Minibinder variants against a Halobacteriales DsrE/DsrF-like family protein

The binder covers a surface of the target where strands with exposed acidic and nonpolar side chains lie beside a helix and its flanking loops. The target is a DsrE/DsrF-like family protein from Halobacteriales, possibly a single domain of it. All structures and binding effects here are computed, not measured, and may be mistaken.

Target sequence: MQTVFHLGSADRAARALSNARNLLGDETVRVDAVAVVANGDGVRALLRRGEYREDVADLGGRVDFLACANSLDRYDLTPDDLADGVDVVSSGVGELTRLQSGGYAYVKP

Starting binder, 89 residues: VSERTFFLNRQARRIYRALAESVPPRPSAEAQAQLNSLQRRLARFAELSEEEARRLLREAEAFADAELSPEKAERIKRALRELFREAFQ

The predicted pose of the binder on its target:
């Protein structure tokens, strides 16, 4: 099973990360992939010097952290501002569409 | 699922993402169907036998040669070969 968490606001980041950890630890679900797609304000949760930098580093081997390029531009941020291991995608909604077309379950924390 | 399985499948997903973002706008219905097939097969890369993985690589490389610019195709093919090497060497 494959799940994508849509992180549209930084104030939902703690819940998104907790839900991702709970999913990875749930032995009743065969987890093949977990993604967090951040767009809008949510990209601020993936910053190198942000509040969640340690969670992102800890989960980075098991969770695909993906940031919307358009949202980074909107907040005057660059890929260099992101935590290590965070990938940038052309648009957050485009990646959400692509992942769901590939069979990802969608969860909005 | 083992850490090795997560690692290999994650690398395969990253390659697929790079491939999908490299395809020119408005792909043909046939190209889109090939992308969808590649996505599903790469998502479970670590479950493939060496022979199945070799066939998948040949198909992905042929798709890249057909649909991408030469520079982008070479980057994708290099990444695929590295993934194969990591999995079977």
């Amino acid at each position: 099973m494959q799940t994508v968490f849509h992180l549209g606001s930084a104030d939902r980041a703690a819940r998104a990360l907790s839900n991702a950890r709970n999913l990875l630890g749930d032995e009743t679900v065969r987890v093949d992939a977990v993604a967090v797609v951040a767009n809008g304000d949510g990209v601020r949760a993936l910053l190198r010097r942000g509040e969640y930098r340690e969670d992102v580093a800890d989960l980075g081997g098991r969770v695909d952290f993906l940031a919307c390029a358009n949202s980074l531009d909107r907040y005057d941020l660059t890929p260099d501002d992101l935590a290590d291991g965070v990938d940038v995608v052309s648009s957050g909604v485009g990646e959400l569409t692509r992942l769901q077309s590939g069979g990802y379950a969608y969860v909005k924390p | 699922v083992s850490e090795r399985t997560f690692f290999l499948n994650r690398q395969a997903r990253r390659i697929y993402r790079a491939l999908a973002e490299s395809v020119p706008p408005r792909p043909s219905a046939e190209a889109q169907a090939q992308l969808n097939s590649l996505q599903r097969r790469l998502a479970r890369f670590a479950e493939l036998s060496e022979e199945e993985a070799r066939r998948l690589l040949r198909e992905a490389e042929a798709f890249a040669d057909a649909e991408l610019s030469p520079e982008k195709a070479e980057r994708i093919k290099r990444a695929l070969r590295e993934l194969f090497r990591e999995a079977f060497q």

Binder helix 1 sets arginines against target D64, D87 and E95, while its Y16, A20 and E21 surround target R98. Helix 2 reaches target R30 and D32. Replacements are always in the binder. Each variant is built on and compared with the reference, the best design so far.

Variant 1. The likely effect of F6R, R13A, R14M and E47R is that binding gets much weaker. No reliable pose emerges. In the reference, binder R13, R14 and E47 form salt bridges with target D64, D87 and R30, respectively. Alanine and methionine cannot supply that charge, and R47 would face another arginine.

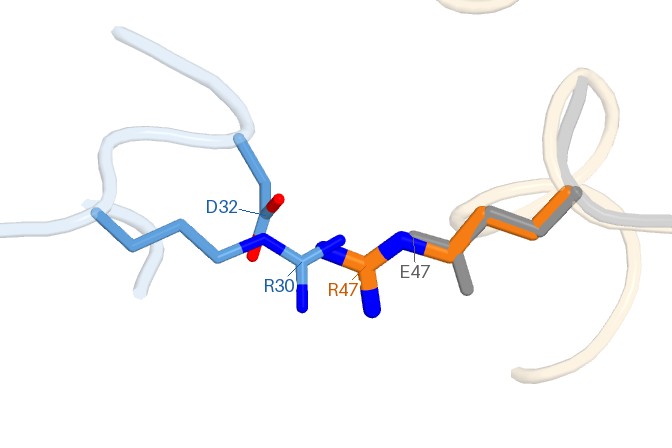
E47R near target R30 and D32, with the variant laid onto the earlier pose, the old side chain gray, the new one orange and target residues blue. These views use one predicted model apiece and draw its polar contacts as dashes; a bond that most other predictions lack is treated as absent in the text.

Variant 2. Should R17L and A43G be adopted, the target is predicted to be held far more weakly. The binder has no dependable placement. Its R17 normally pairs with target D64, D87 and E95 and lies against L66 and V89. Leucine offers only the nonpolar part, which probably matters more than shortening A43, a residue that just grazes target Q2.

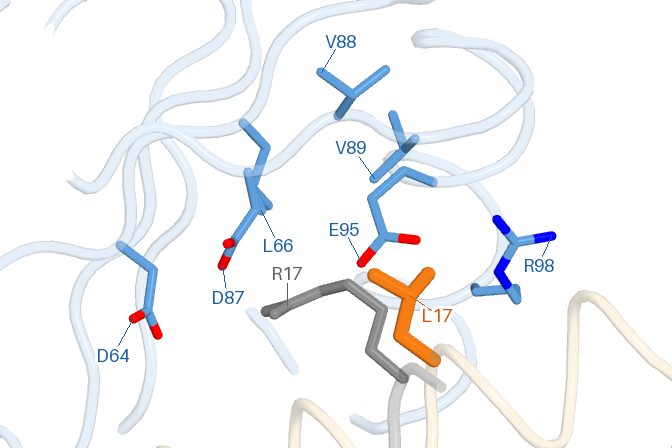
R17L among target D64, L66, D87, V89 and E95.

Variant 3. With A20K and Q39S, predicted binding is greatly diminished. The pose is unresolved. Binder A20 rests on target R98, where lysine would add bulk and like charge. Serine at 39 may also be too short for glutamine's hydrogen bond to the R98 backbone.

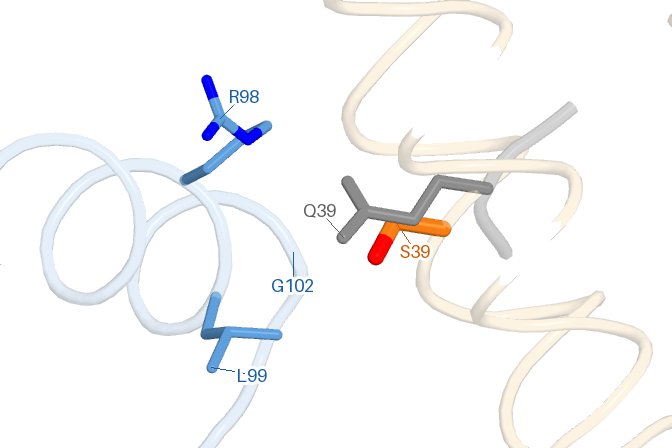
Q39S beside target R98, L99 and G102.

Variant 4. Following R44K and E47S, computed affinity is roughly maintained. Binder R44 and E47 bridge to target D32 and R30, but each also sits near a like charge. Neither new residue makes a lasting contact, so attraction and repulsion may have largely cancelled here. The reference stays.

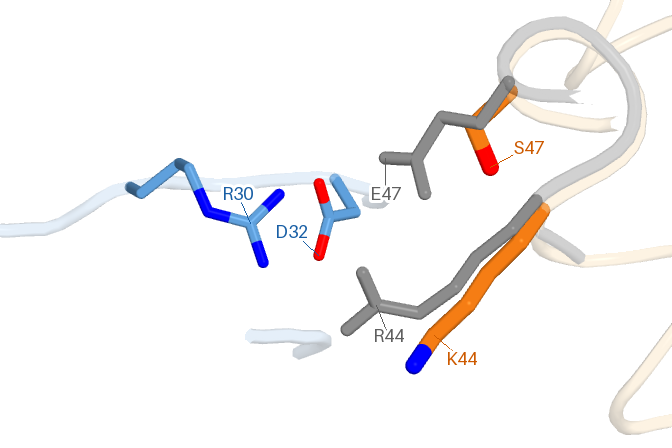
R44K and E47S opposite target R30 and D32.

Variant 5. The predicted effect of R13N and A20Q is weaker binding. Binder N13 trades contact with target A33 and the D64 salt bridge for a hydrogen bond to Y104. Q20 still touches target R98, but binder Y16 leaves it, and E21 loses its hydrogen bonds to target S90. New contacts from binder F6 and N9 apparently do not compensate.

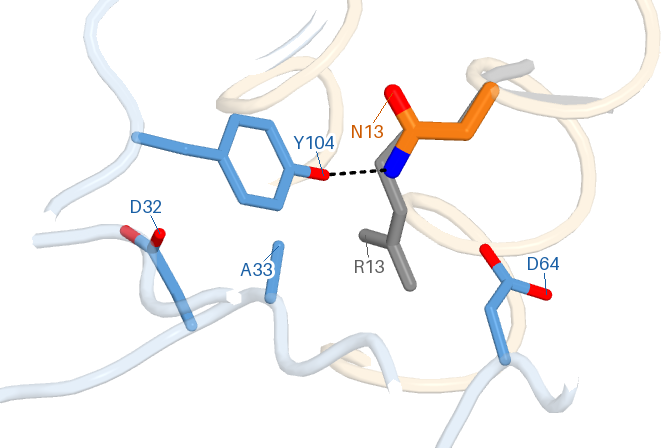
R13N with target D32, A33, D64 and Y104.

Variant 6. Should A43L and A46G be adopted, the target is expected to be held far more tightly. In helix 2, L43 lies against target Q2 and Y104, where alanine only brushed Q2. Binder Q39 and R40 also settle against target G102, and R44 against R30. Leucine plausibly fills a gap, although G46, which makes no stable contact, may contribute indirectly. This variant becomes the reference.

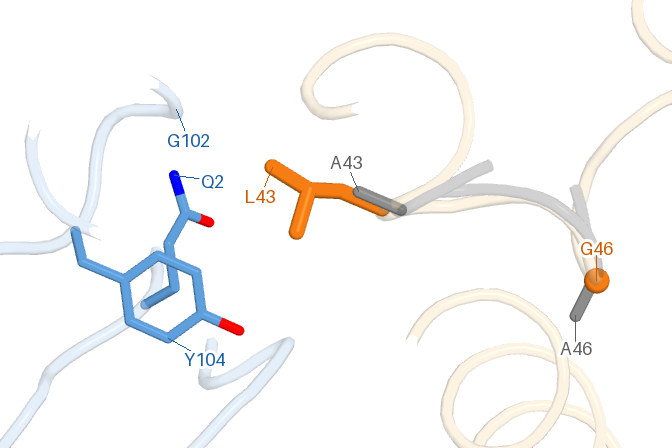
A43L and A46G with target Q2, G102 and Y104.

Variant 7. With Y16F and A20Q, modelled binding is sharply diminished. Binder Q20 keeps contact with target R98 and adds a hydrogen bond, but F16 lacks tyrosine's contact with that arginine. The missing hydroxyl or crowding by glutamine could be responsible.

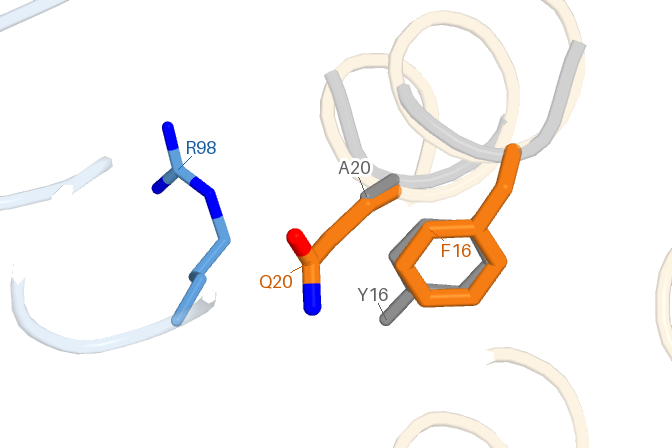
A20Q and Y16F around target R98.

Variant 8. After F6L, R14Y, E21D and R44D, predicted affinity decreases steeply. No trustworthy pose is found. Y14 cannot replace arginine's salt bridge to target D87, and D44 would face the acidic target D32. D21 keeps its charge but may fall short of target S90 and R98, which glutamate reaches.

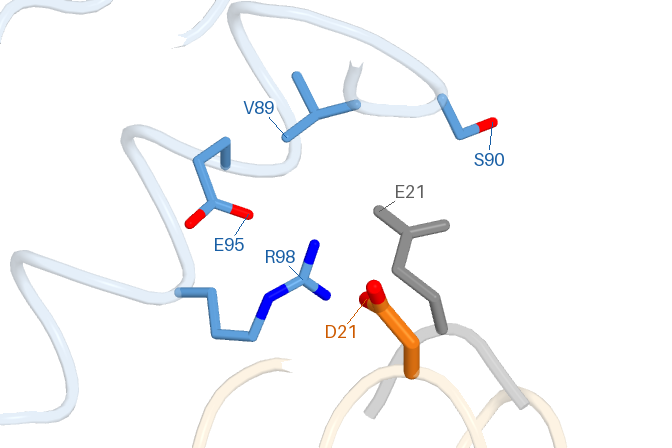
E21D near target V89, S90, E95 and R98.

Variant 9. The likely effect of F6R, A20F, P24D and G46I is that binding gets far weaker. The binder's placement is uncertain. Phenylalanine may not fit where A20 meets target R98. Binder F6 only skims target V31, and loop residue P24 and G46 have no regular target partner, so contacts say little about those replacements.

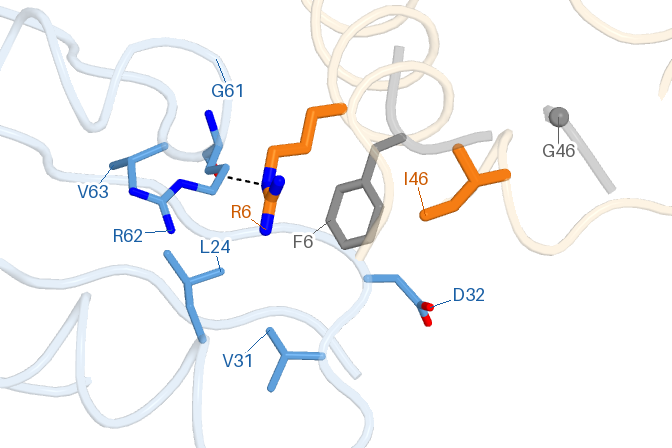
F6R and G46I, with target L24, V31, D32 and R62.

Variant 10. Should F6R, E21H, S28D and R44E be adopted, the modelled hold on the target is much weaker. Binder H21 hydrogen bonds to target E95 and R98 and touches V89, but lacks glutamate's R98 salt bridge and S90 contacts. R6 meets the like charge of target R62, E44 pairs with target R30 instead of D32, and D28 stays clear. The new polar contacts appear to be a poor exchange.

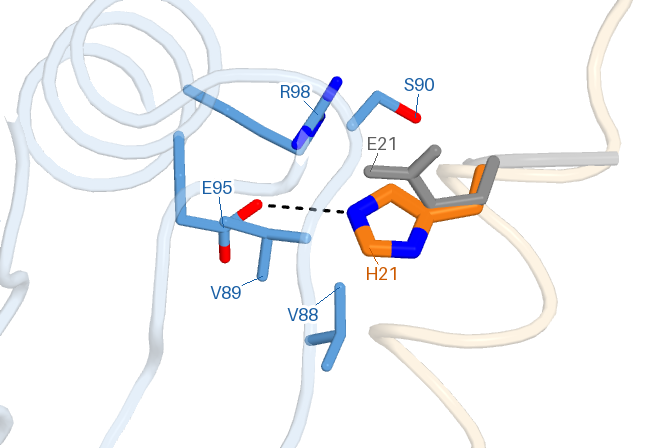
E21H with target V89, S90, E95 and R98.

Variant 11. With F6L, S37D, L43F and G46A, predicted binding is greatly diminished. Binder F43 keeps target Y104 but loses Q2, while R40 and R44 no longer rest on target G102 and R30. L6 hardly reaches the target, and D37 and A46 have no stable contact. The ring may fit worse than leucine, but restoring A46 could also matter.

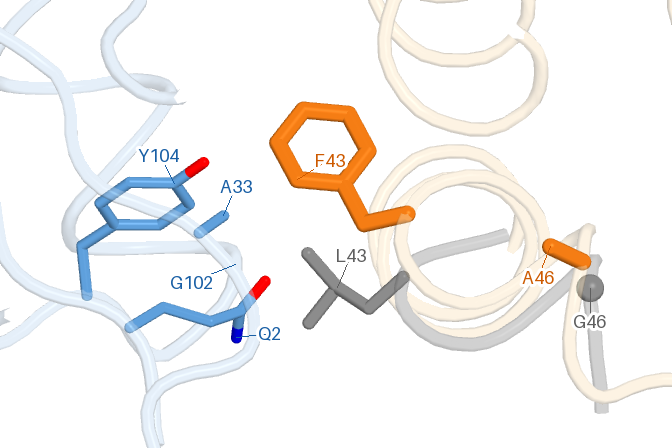
L43F and G46A with target Q2, G102 and Y104.

Variant 12. Following Y16L and E21S, computed affinity decreases. Binder L16 is out of contact with target R98, and S21 only grazes it, without the salt bridge or the hydrogen bond to target S90. Binder Q39 gains a hydrogen bond to the target G102 backbone as R40 loses contact there. Both new side chains seem too short to enclose R98.

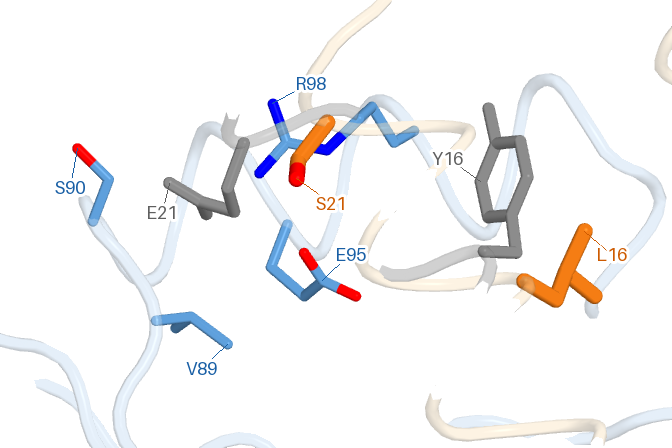
E21S and Y16L near target S90, E95 and R98.

Variant 13. The expected effect of A20F and R44D is much weaker binding. No convincing pose results. A bulky ring replaces the methyl group against target R98, and an acid replaces the binder's partner for target D32. Crowding, repulsion or both could explain this.

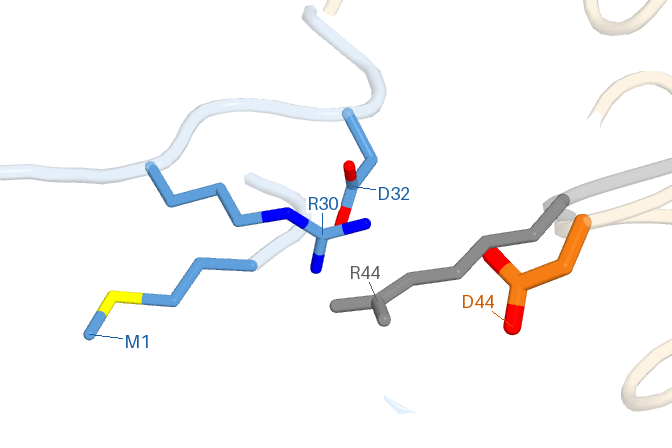
R44D beside target M1, R30 and D32.

Variant 14. Should R10H, E21D, R40D and E47Y be adopted, the target is predicted to be held far more loosely. The complex has no well-defined arrangement. These replacements put at risk the binder's R10 hydrogen bond to the target G60 backbone, E21's reach to target S90 and R98, R40's contact with target G102 and E47's pairing with target R30. Their effects cannot be separated.

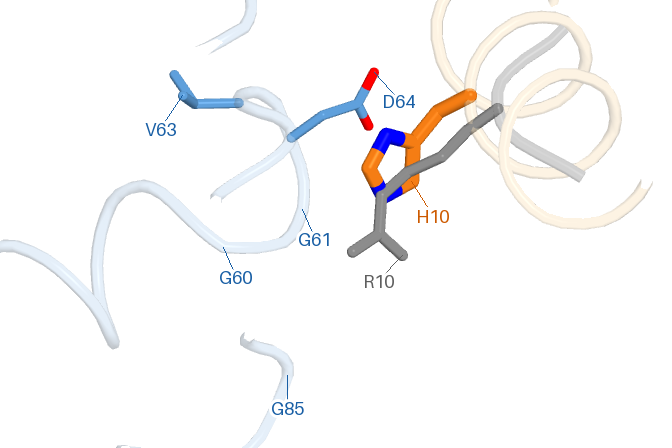
R10H near target G60, G61 and D64.

Variant 15. With R14S, Y16E, R17S and R44K, modelled binding is heavily diminished. The binder shifts. Its S14 only brushes target D87, S17 offers just a hydrogen bond to target E95, and K44 leaves target R30 and D32. E16 bridges to target R98 but lies near E95, while binder E21 loses its R98 bridge. Removing the arginines probably frees helix 1 from the acidic patch.

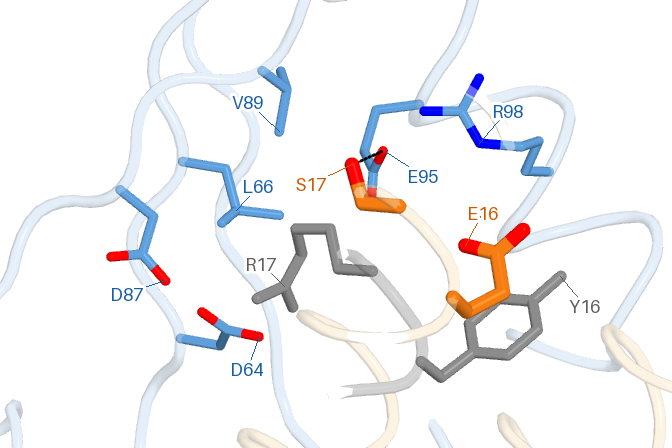
R17S and Y16E with target D64, D87, E95 and R98.

Variant 16. After R10E, R17Q, R40A and E47V, predicted affinity decreases sharply. The pose cannot be established. Neutral Q17 cannot form arginine's salt bridges to target D64, D87 and E95, and E10 brings negative charge toward the same patch. A40 and V47 also remove side chains that meet target G102 and R30.

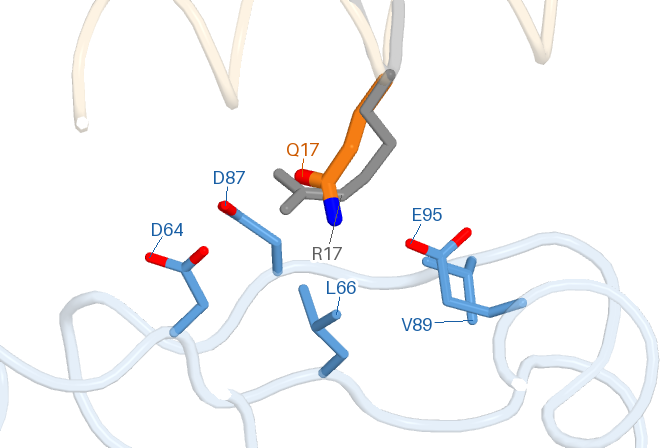
R17Q, laid onto the earlier pose, with target D64, L66, D87, V89 and E95.

Variant 17. The likely effect of F6R, R13E, R17Q and R40Q is that binding gets far weaker. No credible placement appears. Binder R13 and R17 both pair with target D64 in the reference. Reversing one charge and neutralizing the other plausibly turns that attraction into repulsion.

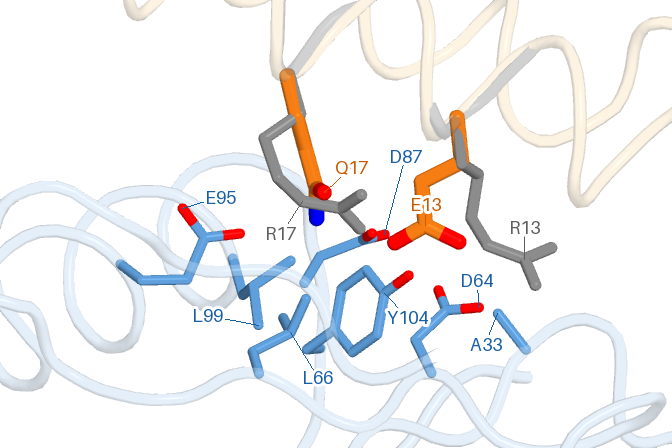
R17Q and R13E, laid onto the earlier pose, with target A33, D64, D87 and E95.

Variant 18. Should L19M, R58D, F63L and E67L be adopted, the target is predicted to be held more tightly. Position 19 is in binder helix 1 and the others are in helix 3. None has a persistent target contact before or after, so contacts do not explain the gain, though altered packing within the binder might. This variant becomes the reference.

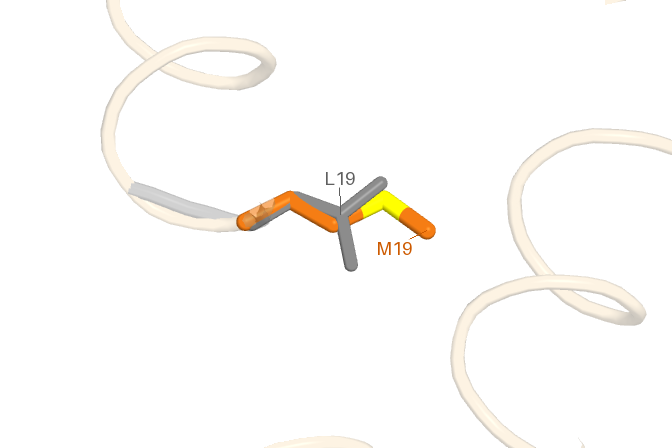
L19M, with no target residue close enough to be drawn.

The best design is variant 18, which carries A43L and A46G together with L19M, R58D, F63L and E67L. It is predicted to bind far better than the start, with a confidently modelled interface.

Final binder: VSERTFFLNRQARRIYRAMAESVPPRPSAEAQAQLNSLQRRLLRFGELSEEEARRLLDEAEALADALLSPEKAERIKRALRELFREAFQ

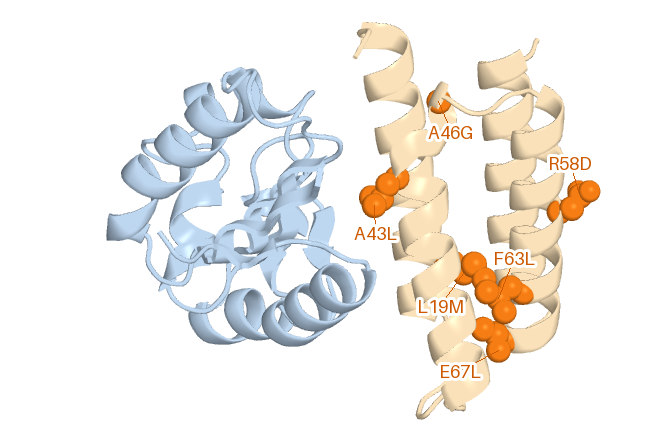
The final complex, with the target pale blue, the binder pale orange and side chains that differ from the start as orange spheres.

Because replacements always come in groups, each position's preference is an inference. In helix 1, the predictions favor arginines at 10, 13, 14 and 17 facing target D64, D87 and E95, with R17 also covering target L66 and V89. Around target R98, they favor tyrosine at binder position 16, a small alanine at 20 and a glutamate at 21 long enough to reach target S90 as well.

In helix 2, they favor leucine at 43 against target Q2, accompanied by G46, with binder N36, Q39 and R40 lying along target S101 and G102. The salt bridges from binder 44 and 47 look dispensable when removed together from the starting design. The predictions argue against stripping positive charge from the helix 1 arginine cluster, enlarging position 20, shortening 21 or placing an acid at 44.